Tuning a nanobody against an IS110 family transposase

The target, an IS110 family transposase from Actinomycetes, possibly just one domain of it: MGQVIIGMDPHKRSATIEIINDREKIFAQGRFDTDHAGYQTMLKLGRQHKDRIWAVEGCIGIGKHIAQRLVADGEIVVDVPAKLSARARVFDTGQGRKTDPVDAHHVAVAALCSKGCGRLPSTM

The starting nanobody: QVQLQESGGGLVQSGGSLRLSCAASRNIDSFNQLGWYRQAPGNQRELVASIINRGLKFYVDSVKGRFTISRDIAENTVYLQMNSLNPEDTAVYYCKGTIIEGLTISEYWGKGTQVTVSS

Predicted starting complex, target first:
Amino acid sequence: MGQVIIGMDPHKRSATIEIINDREKIFAQGRFDTDHAGYQTMLKLGRQHKDRIWAVEGCIGIGKHIAQRLVADGEIVVDVPAKLSARARVFDTGQGRKTDPVDAHHVAVAALCSKGCGRLPSTM
Amino acid sequence: QVQLQESGGGLVQSGGSLRLSCAASRNIDSFNQLGWYRQAPGNQRELVASIINRGLKFYVDSVKGRFTISRDIAENTVYLQMNSLNPEDTAVYYCKGTIIEGLTISEYWGKGTQVTVSS
């Protein structure tokens, strides 16, 4: 019913996603290959939520191609710089090391908090 | 209030060039997406080009290599440079801006500018 953020942590041949609301309730999570079938599966999962935003880590880098595919398919995409998601990871866990499921969560949280959620300071 | 105002449309011969401008009333760095759409008579409005988060550019296949989207932060303006125009590019061109703050999505459209390419 409500709005969701779909956090995406892309890798070379796969991506991990997590779908959360503004209270960080998790509606879905998973890791998918970024071939045609895997992308279509991620798109279908996201489209179960009428009001959605895709938060993709590194749209200028490793996330570029999947972000472009999402835009081509009419999806709303925001870039989450790795620096910002790393801060969310350290703030939430106390660790600086990246792990797959936790990384997609921190990408989603970073996007959710970009303008004043109070959990994560604004980046310079 | 966010306002977008297009300019630079007009009539041009096939093979010619035009540059569209979209002036924003708000700092264009505040937009998560900025882009150009077009609508030919009898068709749905379609995405032509966009800039996502200040860096990632997207072009529909029919304009790749011919059109270039850019922005000028000091002038608070987004541009679409259109080269090698053909009659199939004839449409009303719209500027669109999207501001995303947490889960809030705000979309803004300009009023459009007509581009007509004669053979």

Residues are numbered sequentially along each chain, without an antibody numbering scheme. The site combined a helical face of the target (K64, Q68, V71, A72) with a largely hydrophobic patch of strands and loops (I5, I53, I76, V78), flanked by D79 and K115. The nanobody's CDR2 lay along the helix and reached D79, while CDR3 covered the patch. All structures, and all verdicts on whether binding rose, fell or held steady, came from computation rather than measurement.

The first step, G102R/I105R, changed two CDR3 residues. G102 had only grazed the target around I5 and L112, while I105 rested on the target's I53 and I76. Predicted affinity decreased, and no reliable pose emerged. Two long, charged side chains probably suited this greasy surface poorly, though either could have been responsible.

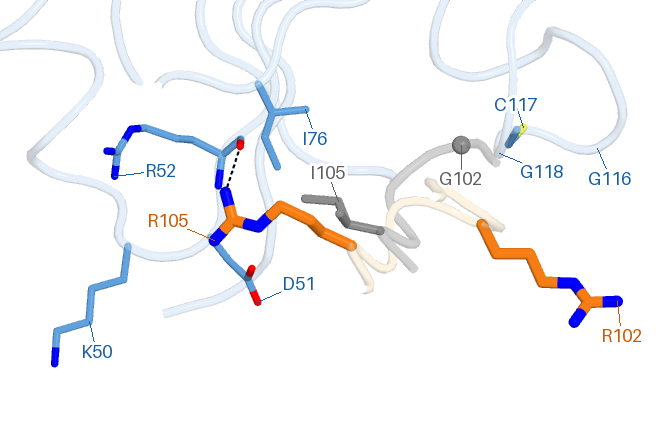
G102R/I105R near target R52, I76 and C117, with old side chains in gray, new ones in orange and target residues in blue. Each close-up shows one of several predicted models, with close polar atoms joined by dashes; the description keeps to bonds found in a majority of the models.

N53F replaced a CDR2 asparagine that lay against the target's D79. Predicted affinity was about the same, so the starting sequence remained the working design. The ring reached target C59, A67, V77, V78 and D79, and binder G102 gained a backbone hydrogen bond to S114. However, binder N32 lost touch with V78 and K57 lost its hydrogen bond to Q68, perhaps cancelling the gains.

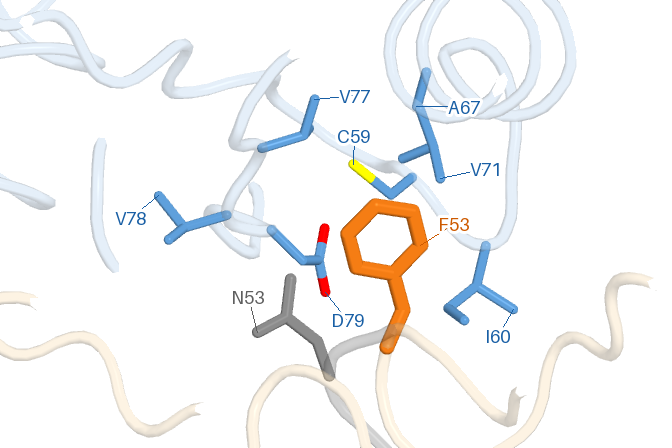
N53F among target C59, A67, V77, V78 and D79.

G55L added a side chain where CDR2 just brushed the target's I60. This variant was predicted to bind worse, and its placement was uncertain. The loop may need glycine's small size or its backbone freedom.

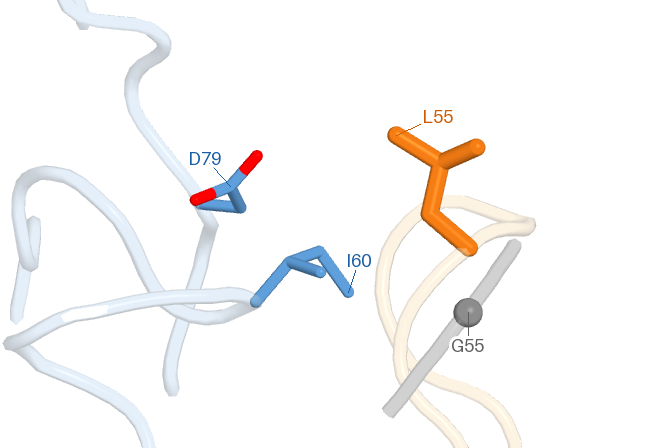
G55L near target I60 and D79.

I52S/N53I changed neighboring CDR2 residues that touched target V71 and D79, respectively. Predicted affinity fell, leaving no trustworthy pose. Losing a hydrophobic side chain beside V71 is a plausible cause, but serine was never tested alone.

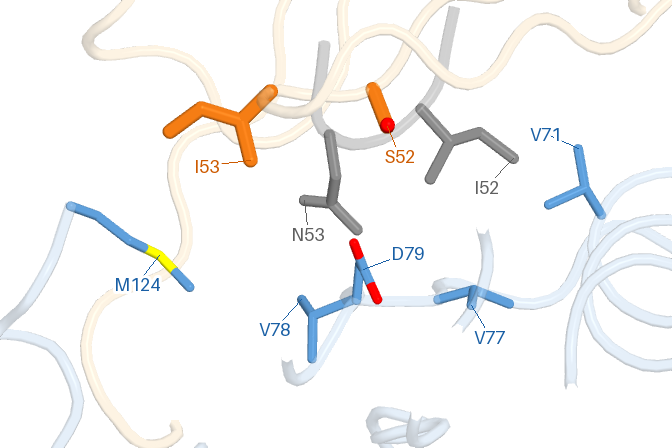
I52S/N53I near target V71, V77, V78 and D79.

Next came N53E/L103S. Besides the asparagine at target D79, this replaced a CDR3 leucine that contacted target Q3, V4, I5, D22 and L112 and hydrogen-bonded to Q3 through its backbone. The pair was predicted to bind worse and could not be placed reliably. Glutamate might repel D79, and serine would offer little hydrophobic surface.

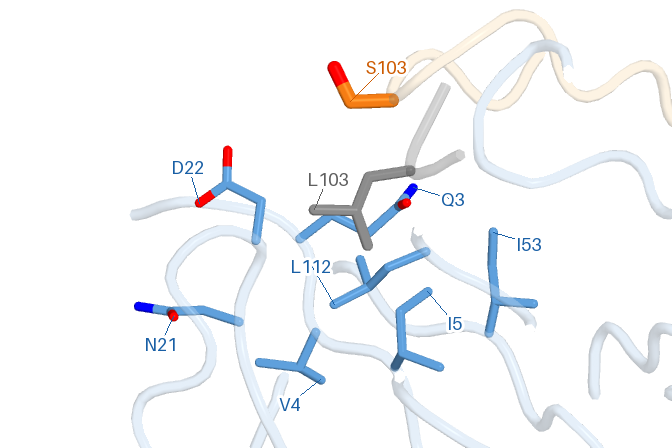
L103S near target Q3, I5, D22 and L112.

I52T/L103Y revisited the isoleucine on target V71 and the leucine beside target I5 and L112. Predicted affinity decreased sharply, with no dependable model of the complex. Threonine may have been too polar, tyrosine too bulky, or both.

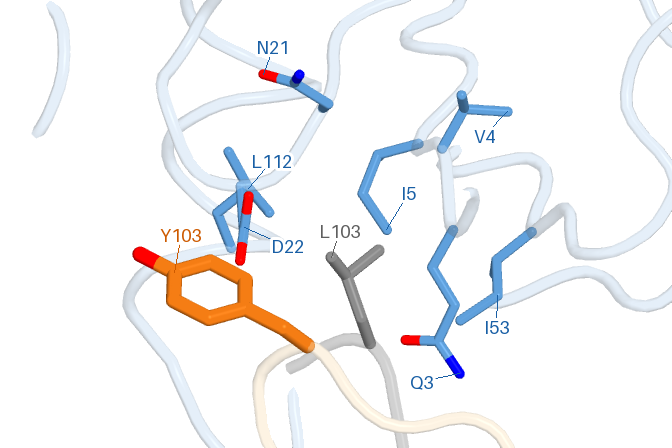
L103Y near target Q3, I5, D22 and L112.

I105M exchanged the isoleucine on target I53 and I76 for another hydrophobic residue. The design was predicted to bind worse, and its pose was unresolved. Together with the earlier arginine, this suggested that a compact, branched shape mattered here as well as greasiness.

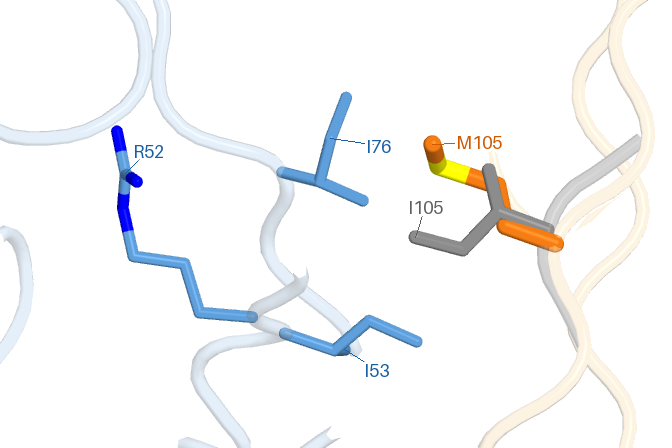
I105M beside target R52, I53 and I76.

F58Y/L103V altered the CDR2 ring lying on target V71 and A72, along with the leucine at target Q3 and I5. Predicted affinity increased, and this became the working design. Tyrosine kept both helix contacts. Valine kept Q3, I5, D22 and the backbone hydrogen bond but no longer reached V4 or L112. The contacts did not explain the gain, and neither substitution could be credited alone.

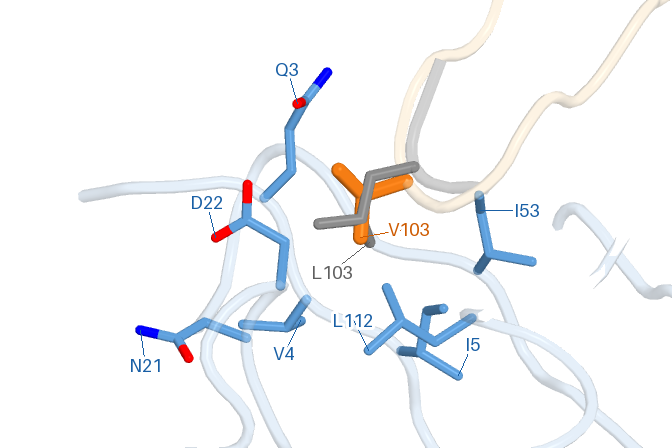
L103V near target Q3, V4, I5, D22 and L112.

I52L rearranged a side chain that by now touched both V71 and V77 of the target. The result was predicted to bind far better and was carried forward. Leucine retained only V77, while binder N53 gained a hydrogen bond to the backbone of D79 and V103 lost its bond to Q3. Moving the branch point away from the backbone may have let CDR2 settle better, while preserving the hydrophobicity that serine and threonine lacked.

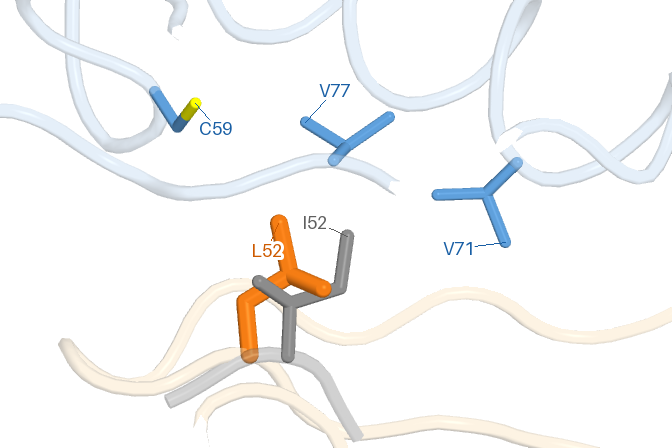
I52L beside target C59, V71 and V77.

R54L/G102Y replaced a CDR2 arginine lying against target D79 and P81, and the glycine skimming target I5, I53 and L112. Predicted affinity dropped steeply. Leucine kept both contacts, tyrosine only grazed L112 and C117, and binder V103 regained its bond to Q3. Removing a positive charge beside D79 could have been costly, as could enlarging glycine 102, which had also fared poorly in the arginine pair.

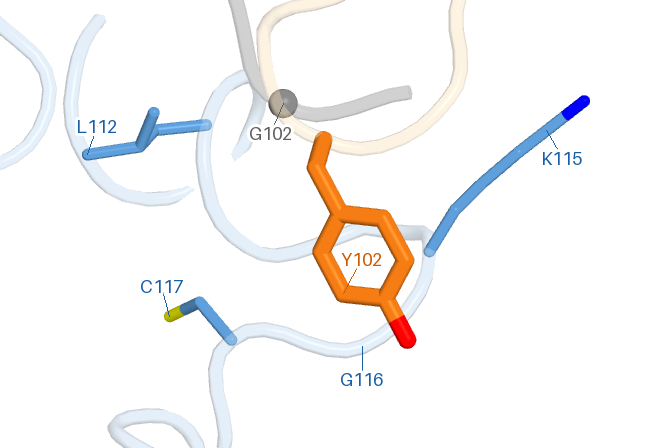
G102Y near target L112, K115, G116 and C117.

T98R lengthened a CDR3 residue at the fringe of the target's I76. Predicted binding was essentially unchanged, and threonine stayed. Arginine made fuller contact with I76, which apparently added little.

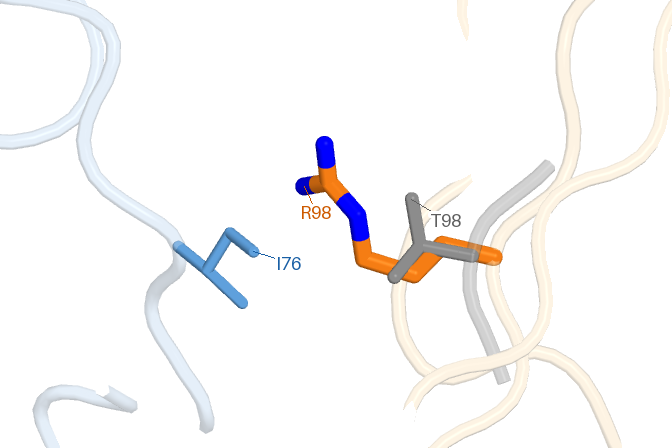
T98R beside target I76.

S50L replaced a CDR2 serine that hardly reached the target's V71. Predicted affinity held steady, so the substitution was not kept. Leucine settled against V71 and binder Q33 gained a hydrogen bond to the backbone of V77. There seemed to be room here, but little reward for filling it.

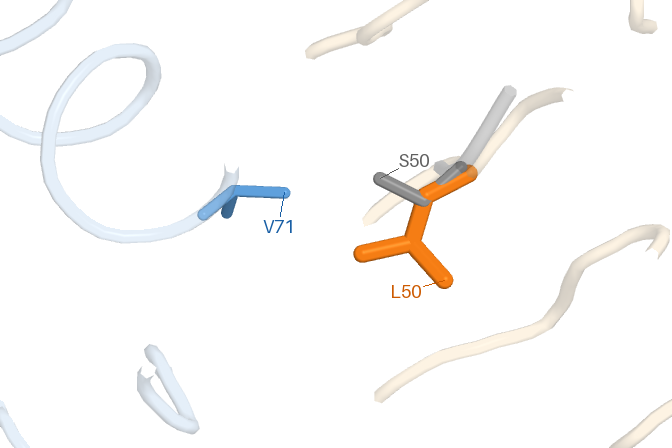
S50L beside target V71.

T104I changed a CDR3 residue in glancing contact with the target's Q3. This was predicted to bind about as well, and the working design stood. Isoleucine was equally peripheral, so its extra hydrophobic surface probably went unused.

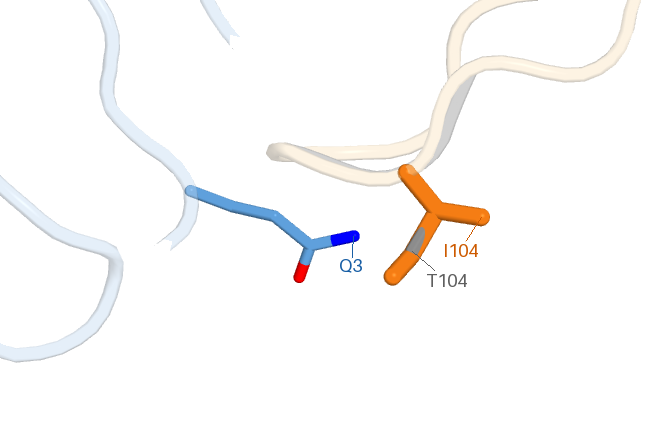
T104I beside target Q3.

Q33G/L56W removed a CDR1 side chain that lightly touched target V71 and E75 through V77, and enlarged a CDR2 leucine nestled among target C59, K64, A67 and Q68. The variant was predicted to bind far worse, with no credible pose. Tryptophan may have crowded the helix, or glycine may have loosened CDR1.

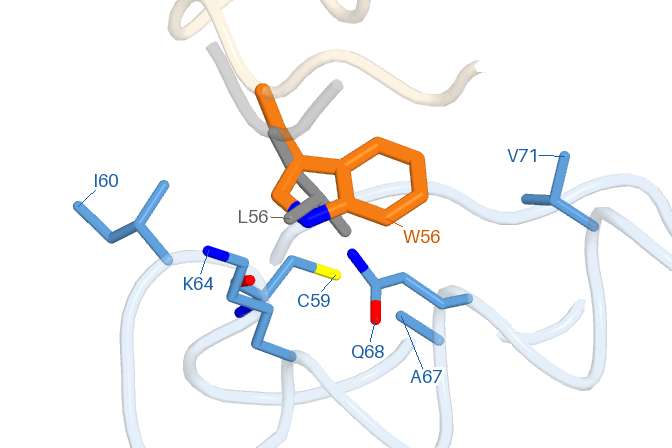
L56W among target C59, K64, A67 and Q68.

K57G stripped the side chain from a CDR2 residue whose backbone hydrogen-bonded to the target's Q68. A large decrease in predicted affinity followed. That bond survived, but the one from binder N53 to D79 disappeared. Glycine may have made the loop too flexible to hold its shape.

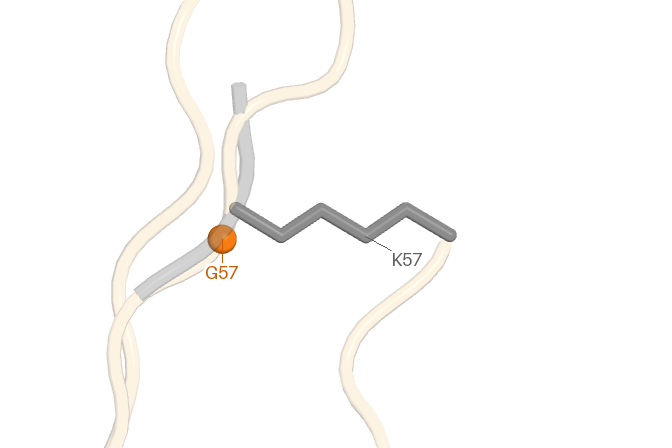
Close-up of K57G, with no target residue near enough to be drawn.

N53S shortened the asparagine that now both touched target D79 and hydrogen-bonded to its backbone. Predicted affinity stayed level, and asparagine was retained. Serine lost the bond and scarcely reached D79, while binder R54 picked up I60 and N32 left V78. The bond therefore looked dispensable, and its presence or absence alone was unlikely to explain the effects of I52L or K57G.

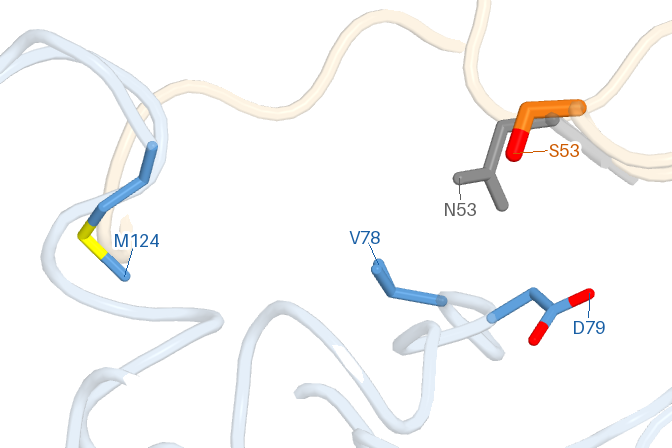
N53S near target V78, D79 and M124.

Y58L replaced the ring covering target V71 and A72. The design was predicted to bind worse. Leucine touched Q68 and V71 but lost A72, suggesting that a broad aromatic face, whether phenylalanine or tyrosine, spanned this helix better.

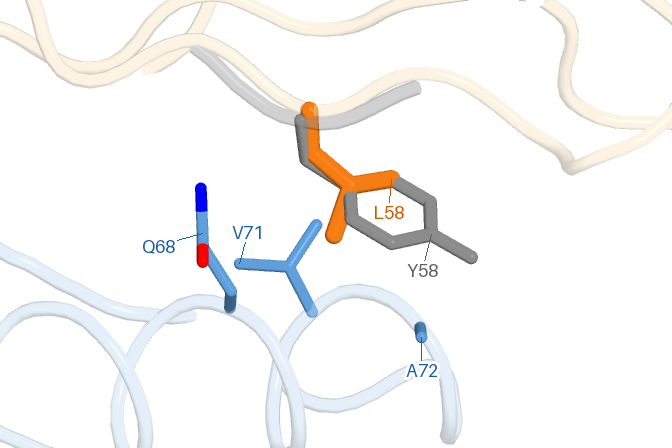
Y58L beside target Q68, V71 and A72.

S30Y/I100V changed a CDR1 serine whose backbone hydrogen-bonded to target K115, and a CDR3 isoleucine on target I53, I76 and V78. Predicted affinity rose, and both were kept. Tyrosine preserved the bond and also lay against K115. Valine held I53 and V78, gave up I76 and added a backbone hydrogen bond to K115. Binder N32 also bonded to K115, and T98 closed onto I76. Fuller engagement of the lysine probably helped, though the two substitutions were not tested separately.

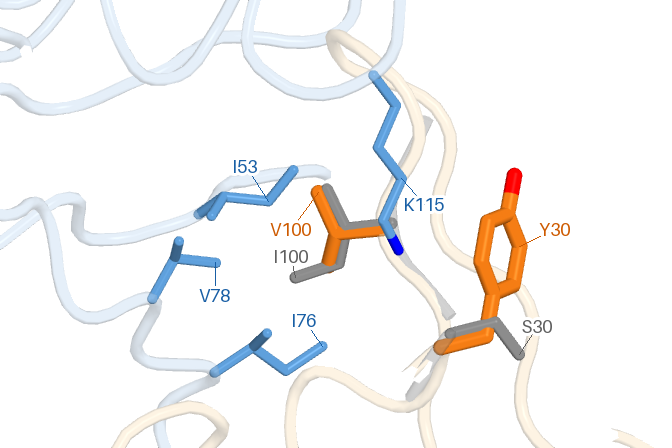
S30Y/I100V near target I53, I76, V78 and K115.

That design, carrying S30Y/I52L/F58Y/I100V/L103V, was the best overall. It was predicted to bind far better than the start, with a confidently modelled interface.

The final sequence: QVQLQESGGGLVQSGGSLRLSCAASRNIDYFNQLGWYRQAPGNQRELVASILNRGLKYYVDSVKGRFTISRDIAENTVYLQMNSLNPEDTAVYYCKGTIVEGVTISEYWGKGTQVTVSS

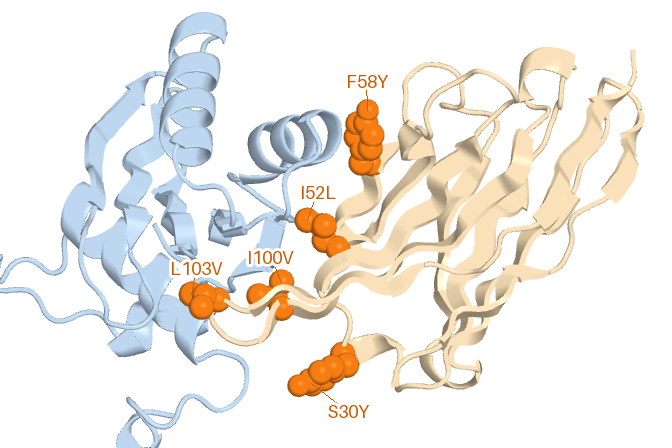
The final complex, with the target in pale blue, the binder in pale orange and side chains that differ from the start as orange spheres.

Against this target, the predictions favor well-fitted hydrophobic side chains over sheer bulk. In CDR2, that means leucine at 52 against target V77, the clearest single gain, and an aromatic ring at 58 across V71 and A72. The best model also has L56 on the helix and R54 in a salt bridge with D79. In CDR3, the predictions favor compact, branched residues: V100 and I105 on the hydrophobic patch around target I53, and V103 by target I5. Binder Y30, N32 and the backbone of V100 gather around target K115. The support for Y30, R54, L56, V100 and V103 comes only from paired substitutions.

The predictions argue against leucine at binder position 55 or 58, glycine at 57 and methionine at 105. More tentatively, they discourage small polar residues at 52, serine at 103, arginine at 105 and large side chains at 56, 102 or 103. Positions 50, 53, 98 and 104 tolerated the single substitutions tried, but even added contacts there brought no predicted gain.